# Substitutions in a minibinder against an ASCH domain-containing protein

The target is an ASCH domain-containing protein from Sphingomonadales.

Target sequence: MADRLLAFVLGGSKRATCWSVADGQQTQLGKKMVVLDGFGKPRAVVETVELEQRRFCDVDWQFALDEGEGDRALEDWRRGHQNYFARNGGFDPEMMLWCERFRLVEVIGD

Starting binder: QEDFEDFDFELLSEDFTEEQKKMAKKAIKELKARGYKDDKFKAINLSYSGKYPDDYLPVLELV

Modelled complex:
């Protein structure tokens, strides 16, 4: 559900995300996004502050922590993301990922 | 309030589902009510979780 990830963003623990380079560059440094809740209501503005390509196998624990989804070890992050990519276009440990960090610029209230 | 007016469909990918399009229309209407202008919206993207495979994070680009 959208509201779980949103709660992590609003709480400050989720400040990174990644996706396959095969899906294309979806942001750029300085780009702002409005994050919505599960009903489509705007809840936050975030800004891309880091963007780099890394192989899946080269993603480090600090990035996994910054994704803020509750992984307890790098292997948990890897297992979850391997399963995700295997369902969504294929998995290879050397596949290239866009790795983004973002900052919370604004919380949008009522 | 109307959910469909004044929406710039060029900002939505043809790959978006009807649910994603409806969500984008609703979000843009709310942002307009808060003083954002139409030319600040380019597309909607979803961010998915590796740990929570059924979860997603809907976003709209600001210009």
């Amino acid at each position: 559900m959208a509201d779980r990830l949103l709660a992590f963003v609003l709480g400050g623990s989720k400040r990174a995300t990644c996706w396959s380079v095969a899906d294309g560059q979806q942001t750029q440094l300085g780009k702002k996004m409005v994050v919505l809740d599960g009903f489509g209501k705007p809840r936050a503005v975030v800004e891309t502050v880091e963007l780099e390509q890394r192989r899946f196998c080269d993603v480090d624990w600090q990035f996994a922590l910054d994704e803020g989804e509750g992984d307890r070890a790098l292997e948990d992050w890897r297992r979850g993301h391997q399963n995700y990519f295997a369902r969504n276009g294929g998995f290879d440990p050397e596949m290239m990922l866009w790795c983004e960090r973002f900052r919370l610029v604004e919380v949008i209230g009522d | 309030q109307e959910d469909f007016e004044d929406f710039d469909f060029e900002l939505l990918s043809e790959d978006f589902t009807e649910e994603q399009k409806k969500m984008a229309k609703k979000a843009i209407k709310e942002l307009k009510a808060r003083g954002y202008k139409d030319d600040k919206f380019k597309a909607i993207n979803l961010s998915y979780s590796g740990k929570y495979p059924d979860d997603y994070l809907p976003v709209l680009e600001l210009v």

All structures and binding outcomes here are computed, not measured.

## Round 1: Arg34Tyr, Pro53Tyr, Leu60Lys

Per the model, Arg34Tyr, Pro53Tyr and Leu60Lys probably lower affinity sharply, so the starting design remains the reference for comparison. Originally, binder Arg34 touches target Ile108 and hydrogen-bonds to the Gly109 backbone, while binder Leu60 pairs backbones with target Val34. The variant cannot be placed reliably on the target, so contacts cannot explain the loss.

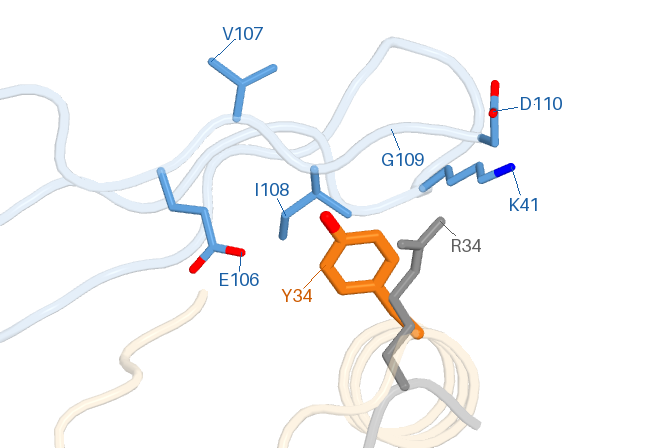
Arg34Tyr near target Lys41, Ile108 and Gly109, with the old side chain gray, the new one orange and target residues blue. Each close-up shows one of several predicted models, with close polar atoms joined by dashes; the text goes by what most predictions agree on, which may be fewer bonds.

## Round 2: Asp38Ser, Pro58Ile, Leu60Ile

Predicted affinity after Asp38Ser, Pro58Ile and Leu60Ile: improved, making this the reference. Binder positions 58 and 60 keep their backbone hydrogen bonds to target Leu36 and Val34, and both isoleucines rest against Leu36. Binder position 38 has no lasting contact either way. Beta-branched side chains favor strands, so the isoleucines may steady this pairing.

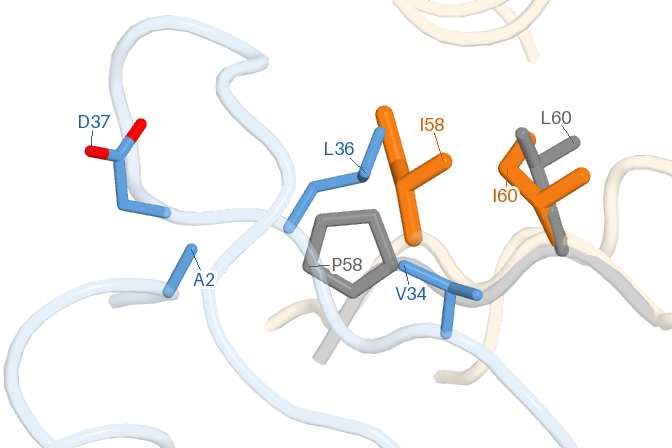
Pro58Ile and Leu60Ile beside target Val34 and Leu36.

## Round 3: Ser49Asp, Asp55Gln, Glu61His

With Ser49Asp, Asp55Gln and Glu61His in place, predicted binding stays about level, and the reference stands. Binder position 49 trades a hydrogen bond with target Glu69 for a like-charge encounter, while 55 and 61 lose salt bridges to target Arg4 and Lys31. A new hydrogen bond from His61 to the target's Gln26 backbone may partly compensate.

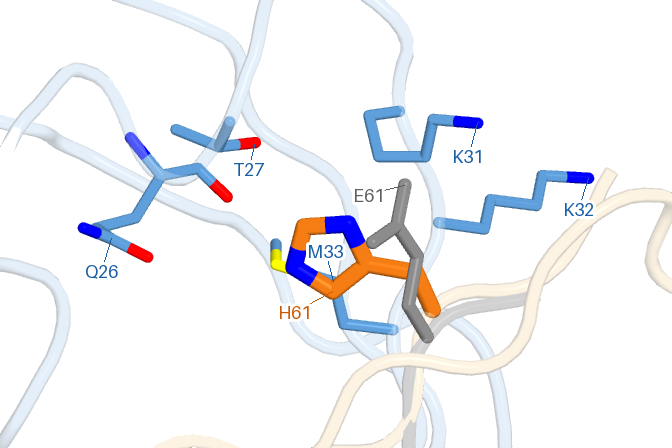
Glu61His near target Gln26, Lys31 and Met33.

## Round 4: Leu12Thr, Gly50Ile, Leu62Gln

Here's what Leu12Thr, Gly50Ile and Leu62Gln do: they lower predicted affinity and are dropped. Binder Ile50 gains packing against target Gly80, His81 and Tyr84, while position 12 stays peripheral. Binder Gln62, however, loses leucine's backbone bond to target Lys32 and its packing on Val34, suggesting that the strand's end loosens.

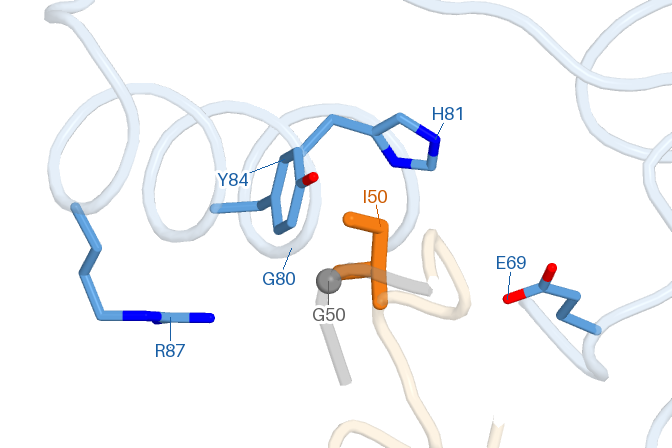
Gly50Ile beside target Gly80, His81 and Tyr84.

## Round 5: Tyr52Ser, Ile60Leu

Per the model, Tyr52Ser and Ile60Leu probably lower affinity, so neither is kept. Binder Ser52 loses the ring that lies against target Arg4, whereas Leu60 keeps isoleucine's contacts. The missing ring is a plausible cause, though leucine's weaker strand preference could contribute.

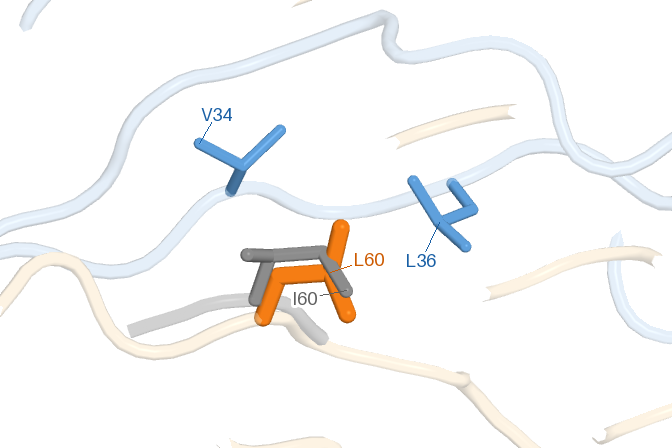
Ile60Leu beside target Val34 and Leu36.

## Round 6: Leu46Arg, Asp55Glu, Tyr56Lys

Predicted affinity after Leu46Arg, Asp55Glu and Tyr56Lys: greatly improved, and all three enter the reference. Where leucine has no stable contact, binder Arg46 forms a salt bridge with target Glu100, hydrogen-bonds to Gln26 and lies along Met33. The pose shifts, and binder Tyr48 gains backbone hydrogen bonds to target Lys14 and Thr17, plus packing on Phe102. These gains seem to outweigh position 55's lost salt bridge to target Arg4 and position 56's fainter contact with target Ala2.

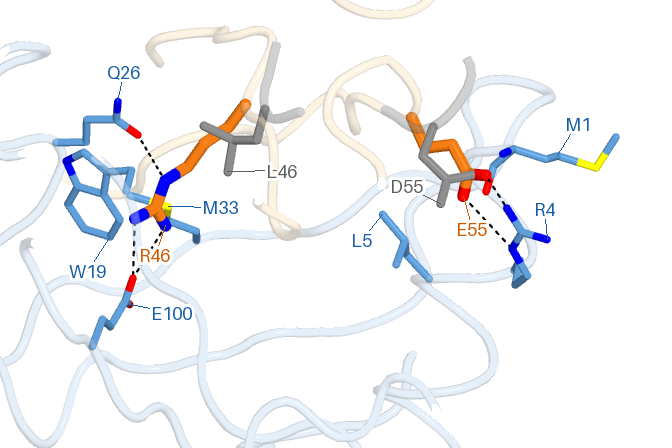
Asp55Glu and Leu46Arg with target Met1, Arg4, Gln26, Met33 and Glu100.

## Round 7: Glu30Pro, Tyr36Phe, Arg46Phe

With Glu30Pro, Tyr36Phe and Arg46Phe in place, predicted binding falls steeply, and the reference holds. Each substitution removes a polar link: binder positions 30 and 46 lose salt bridges to target Lys41 and Glu100, and 36 loses its hydrogen bond to target Glu106. Proline may also distort the binder's helix.

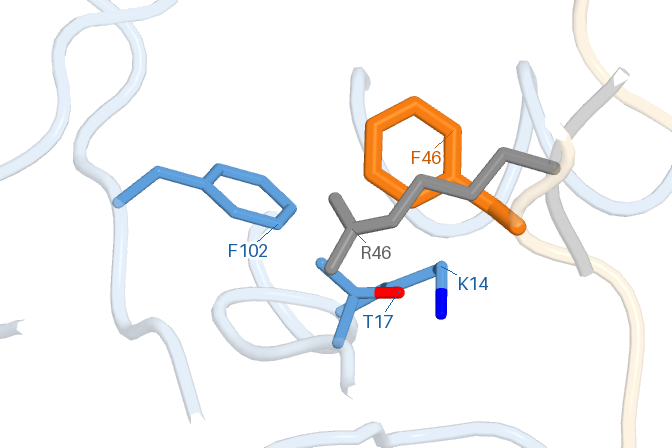
Arg46Phe near target Lys14, Thr17 and Phe102, with the old binder laid onto the new pose.

## Round 8: Arg34Tyr, Pro53Asn, Glu55Asp

Here's what Arg34Tyr, Pro53Asn and Glu55Asp do: they lower modelled affinity and are set aside. Binder Tyr34 hydrogen-bonds to target Glu106 instead of Gly109, position 53 moves from target Tyr84 to Leu5, and the shorter Asp55 lets go of target Met1. Binder Tyr48 also loses its round 6 gains, suggesting a displaced loop.

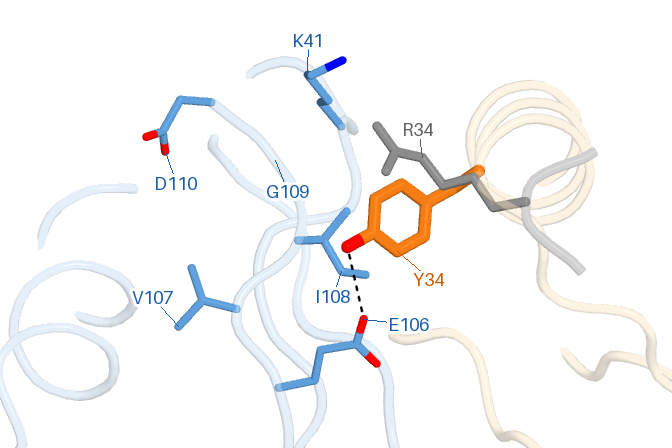
Arg34Tyr near target Glu106, Ile108 and Gly109.

## Round 9: Lys56Met, Ile60Glu, Glu61Trp

Per the model, Lys56Met, Ile60Glu and Glu61Trp probably lower affinity greatly, leaving the reference unchanged. Binder Met56 gains hydrophobic contacts, but the salt bridge to target Lys31 passes from binder position 61 to 60, which loses its backbone bond to target Val34. Binder Trp61 moves onto target Lys32, Val34 and Val45. The strand appears to slip out of register.

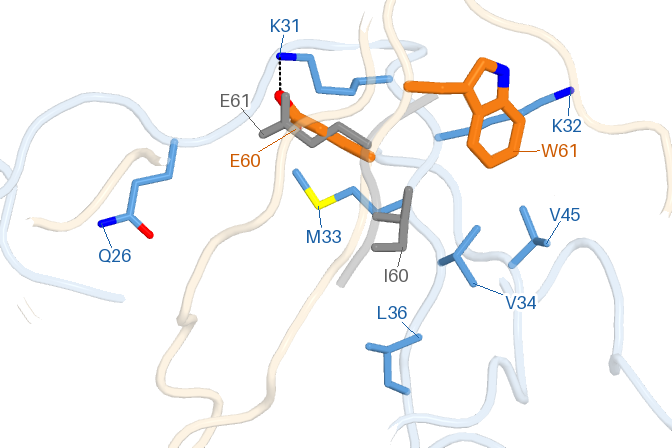
Glu61Trp and Ile60Glu with target Lys31, Lys32, Val34 and Val45.

## Round 10: Glu30Tyr, Arg34Tyr, Glu55Trp

Predicted affinity after Glu30Tyr, Arg34Tyr and Glu55Trp: much reduced, so none is kept. All three rings find packing, but the binder gives up a salt bridge to target Lys41 and hydrogen bonds to the target backbone at Gly109 and Met1. Aromatic bulk seems a poor replacement for these polar links.

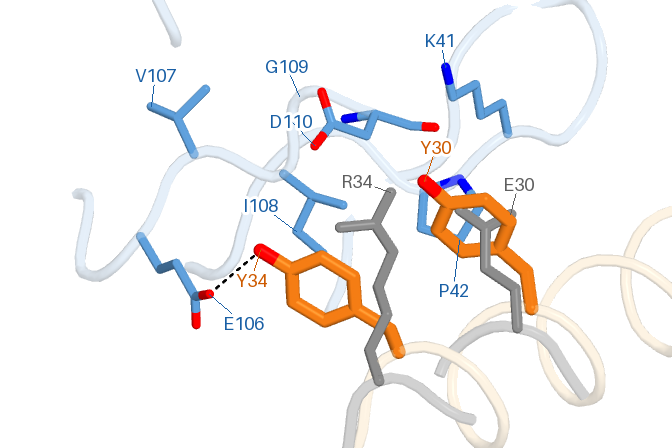
Glu30Tyr and Arg34Tyr near target Lys41, Pro42 and Ile108.

## Round 11: Ser49Lys, Lys51Tyr, Lys56Tyr

With Ser49Lys, Lys51Tyr and Lys56Tyr in place, computed binding falls sharply, and the reference stays. Binder position 49 abandons its hydrogen bond to target Glu69 and moves toward His81 and Tyr84. Binder position 51 loses its salt bridge to target Asp71, while 56 remains marginal. The backbone bonds from binder Tyr48 also vanish, so the loop may be unseated.

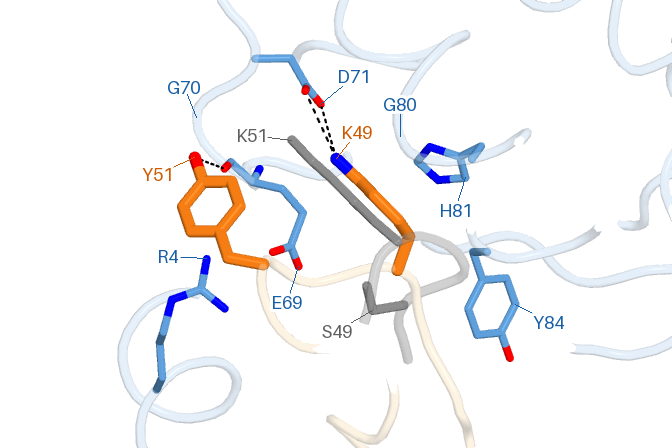
Ser49Lys and Lys51Tyr with target Glu69, Asp71, His81 and Tyr84.

## Round 12: Met23Leu, Gly50Ser

Here's what Met23Leu and Gly50Ser do: they raise predicted affinity and join the reference. Binder Leu23 keeps methionine's contacts with target Phe39 and Gly40. Binder Ser50 settles against target His81 and Tyr84, which glycine only grazes, and binder Tyr52 gains packing on target Arg4 and Leu5. A snugger loop may explain the gain, although similar packing by Ile50 accompanies a loss in round 4, amid other substitutions.

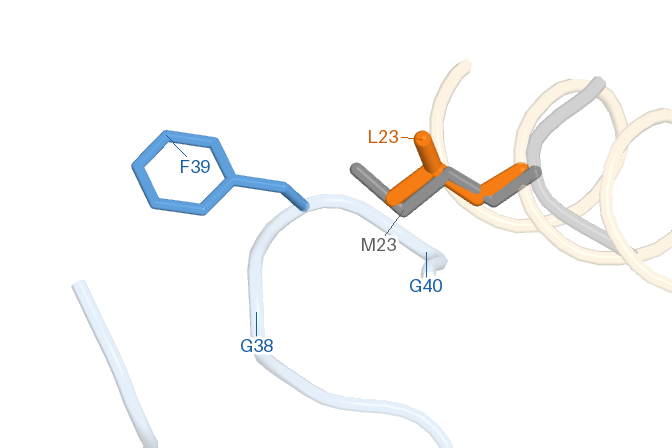
Met23Leu beside target Gly38, Phe39 and Gly40.

## Round 13: Ala24Met, Leu57Met

Per the model, Ala24Met and Leu57Met probably lower affinity by a wide margin, and both are discarded. Binder Met57 keeps target Val35 and adds Leu5 and Leu6, while Met24 loses alanine's faint contact with target Leu36. Binder Glu30 loses its salt bridge to target Lys41, but the contacts hardly explain so large a drop.

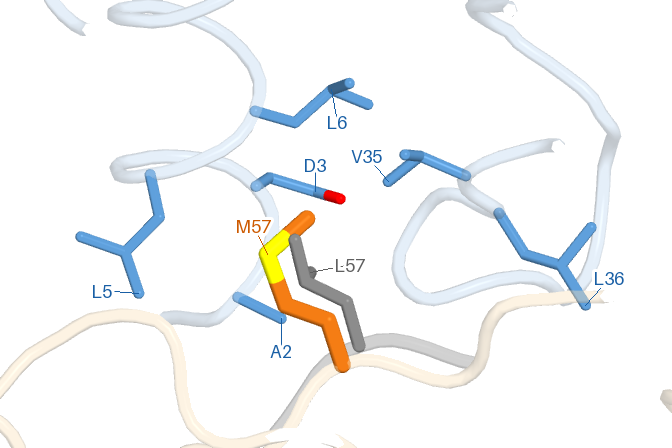
Leu57Met among target Leu5, Leu6 and Val35.

## Round 14: Ile28Val, Phe41Tyr, Tyr48Met

Predicted affinity after Ile28Val, Phe41Tyr and Tyr48Met: improved, giving a new reference. Binder Met48 retains the backbone bonds to target Lys14 and Thr17 and the packing on Phe102, so a ring seems unnecessary there. Binder positions 28 and 41 make no lasting target contact. New packing of binder Tyr36 on target Glu106 and Ile108 may help, but no single substitution can be credited.

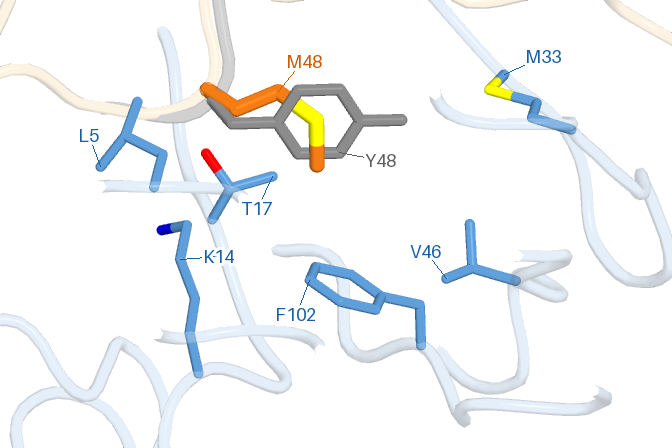
Tyr48Met near target Lys14, Thr17 and Phe102.

## Round 15: Lys51Glu, Glu55Gln

With Lys51Glu and Glu55Gln in place, predicted binding falls, so the reference is retained. Binder position 51 loses its hydrogen bond to the target's Glu69 backbone and brings negative charge beside Glu69 and Asp71. Neutral Gln55 gives up the salt bridge to target Arg4. Both changes plausibly worsen the charge match.

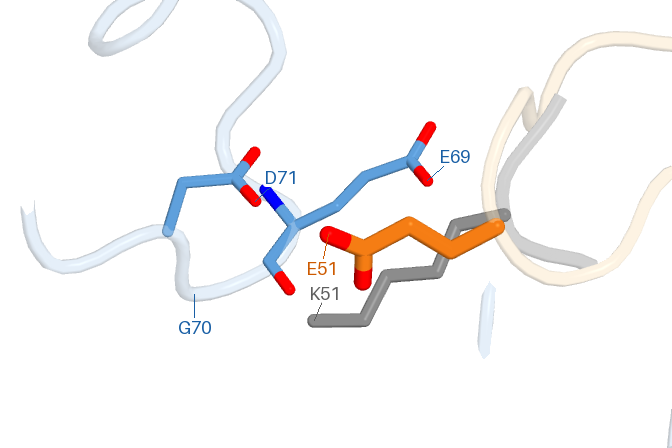
Lys51Glu beside target Glu69, Gly70 and Asp71.

## Round 16: Phe16Met, Ser49Lys, Tyr52Asp

Here's what Phe16Met, Ser49Lys and Tyr52Asp do: they lower predicted affinity greatly and are dropped. Binder Lys49 again forfeits the hydrogen bond to target Glu69 and moves onto His81 and Tyr84, apparently displacing binder Ser50. Binder Asp52 loses tyrosine's packing on target Arg4 and Leu5, while position 16 stays off the interface.

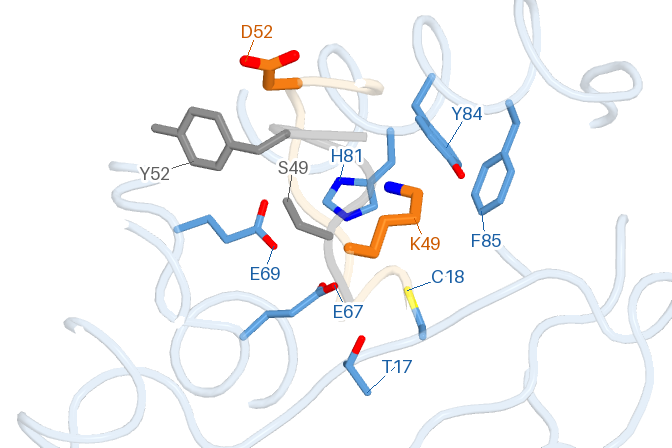
Ser49Lys and Tyr52Asp with target Glu69, His81 and Tyr84.

## What this target wants from a binder

The best design comes from round 14 and also carries the substitutions of rounds 2, 6 and 12. It is predicted to bind far better than the start, with a confidently modelled interface.

Final binder: QEDFEDFDFELLSEDFTEEQKKLAKKAVKELKARGYKSDKYKAINRSMSSKYPDEKLIVIELV

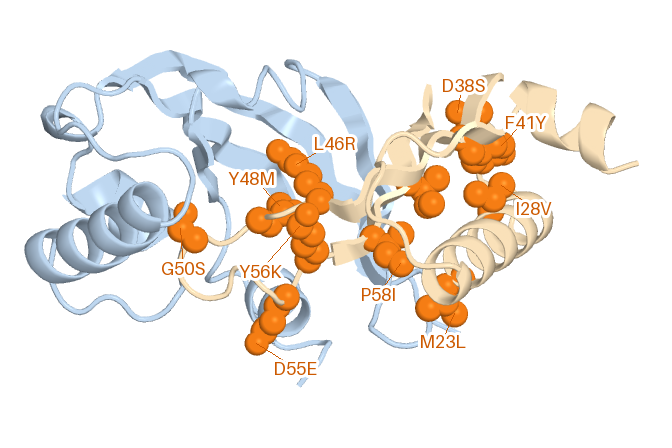
The final complex, with the target pale blue, the binder pale orange and side chains that differ from the start as orange spheres.

The predictions favor a binder strand at 57–62 that pairs backbones with target Lys32, Val34 and Leu36, with beta-branched hydrophobic residues at 58–60 and leucine at both ends. On the binder's helix, Leu23, Ala27 and Leu31 supply nonpolar packing and Glu30 meets target Lys41. Just beyond it, binder Tyr36 hydrogen-bonds to target Glu106.

They also favor arginine at binder position 46 for target Glu100, methionine at 48 against target Phe102, and small polar residues at 49 and 50. Lysine at 51 suits the target's acidic Glu69–Asp71 loop, while tyrosine at 52 and glutamate at 55 suit target Arg4.

Because substitutions come in groups, each preference is an inference. The predictions generally disfavor charge at binder position 60, glutamine at 62, lysine at 49, an acid at 51, removing the ring at 52, methionines at both 24 and 57, and aromatics in place of the charged residues at 30, 34, 46, 51 and 55.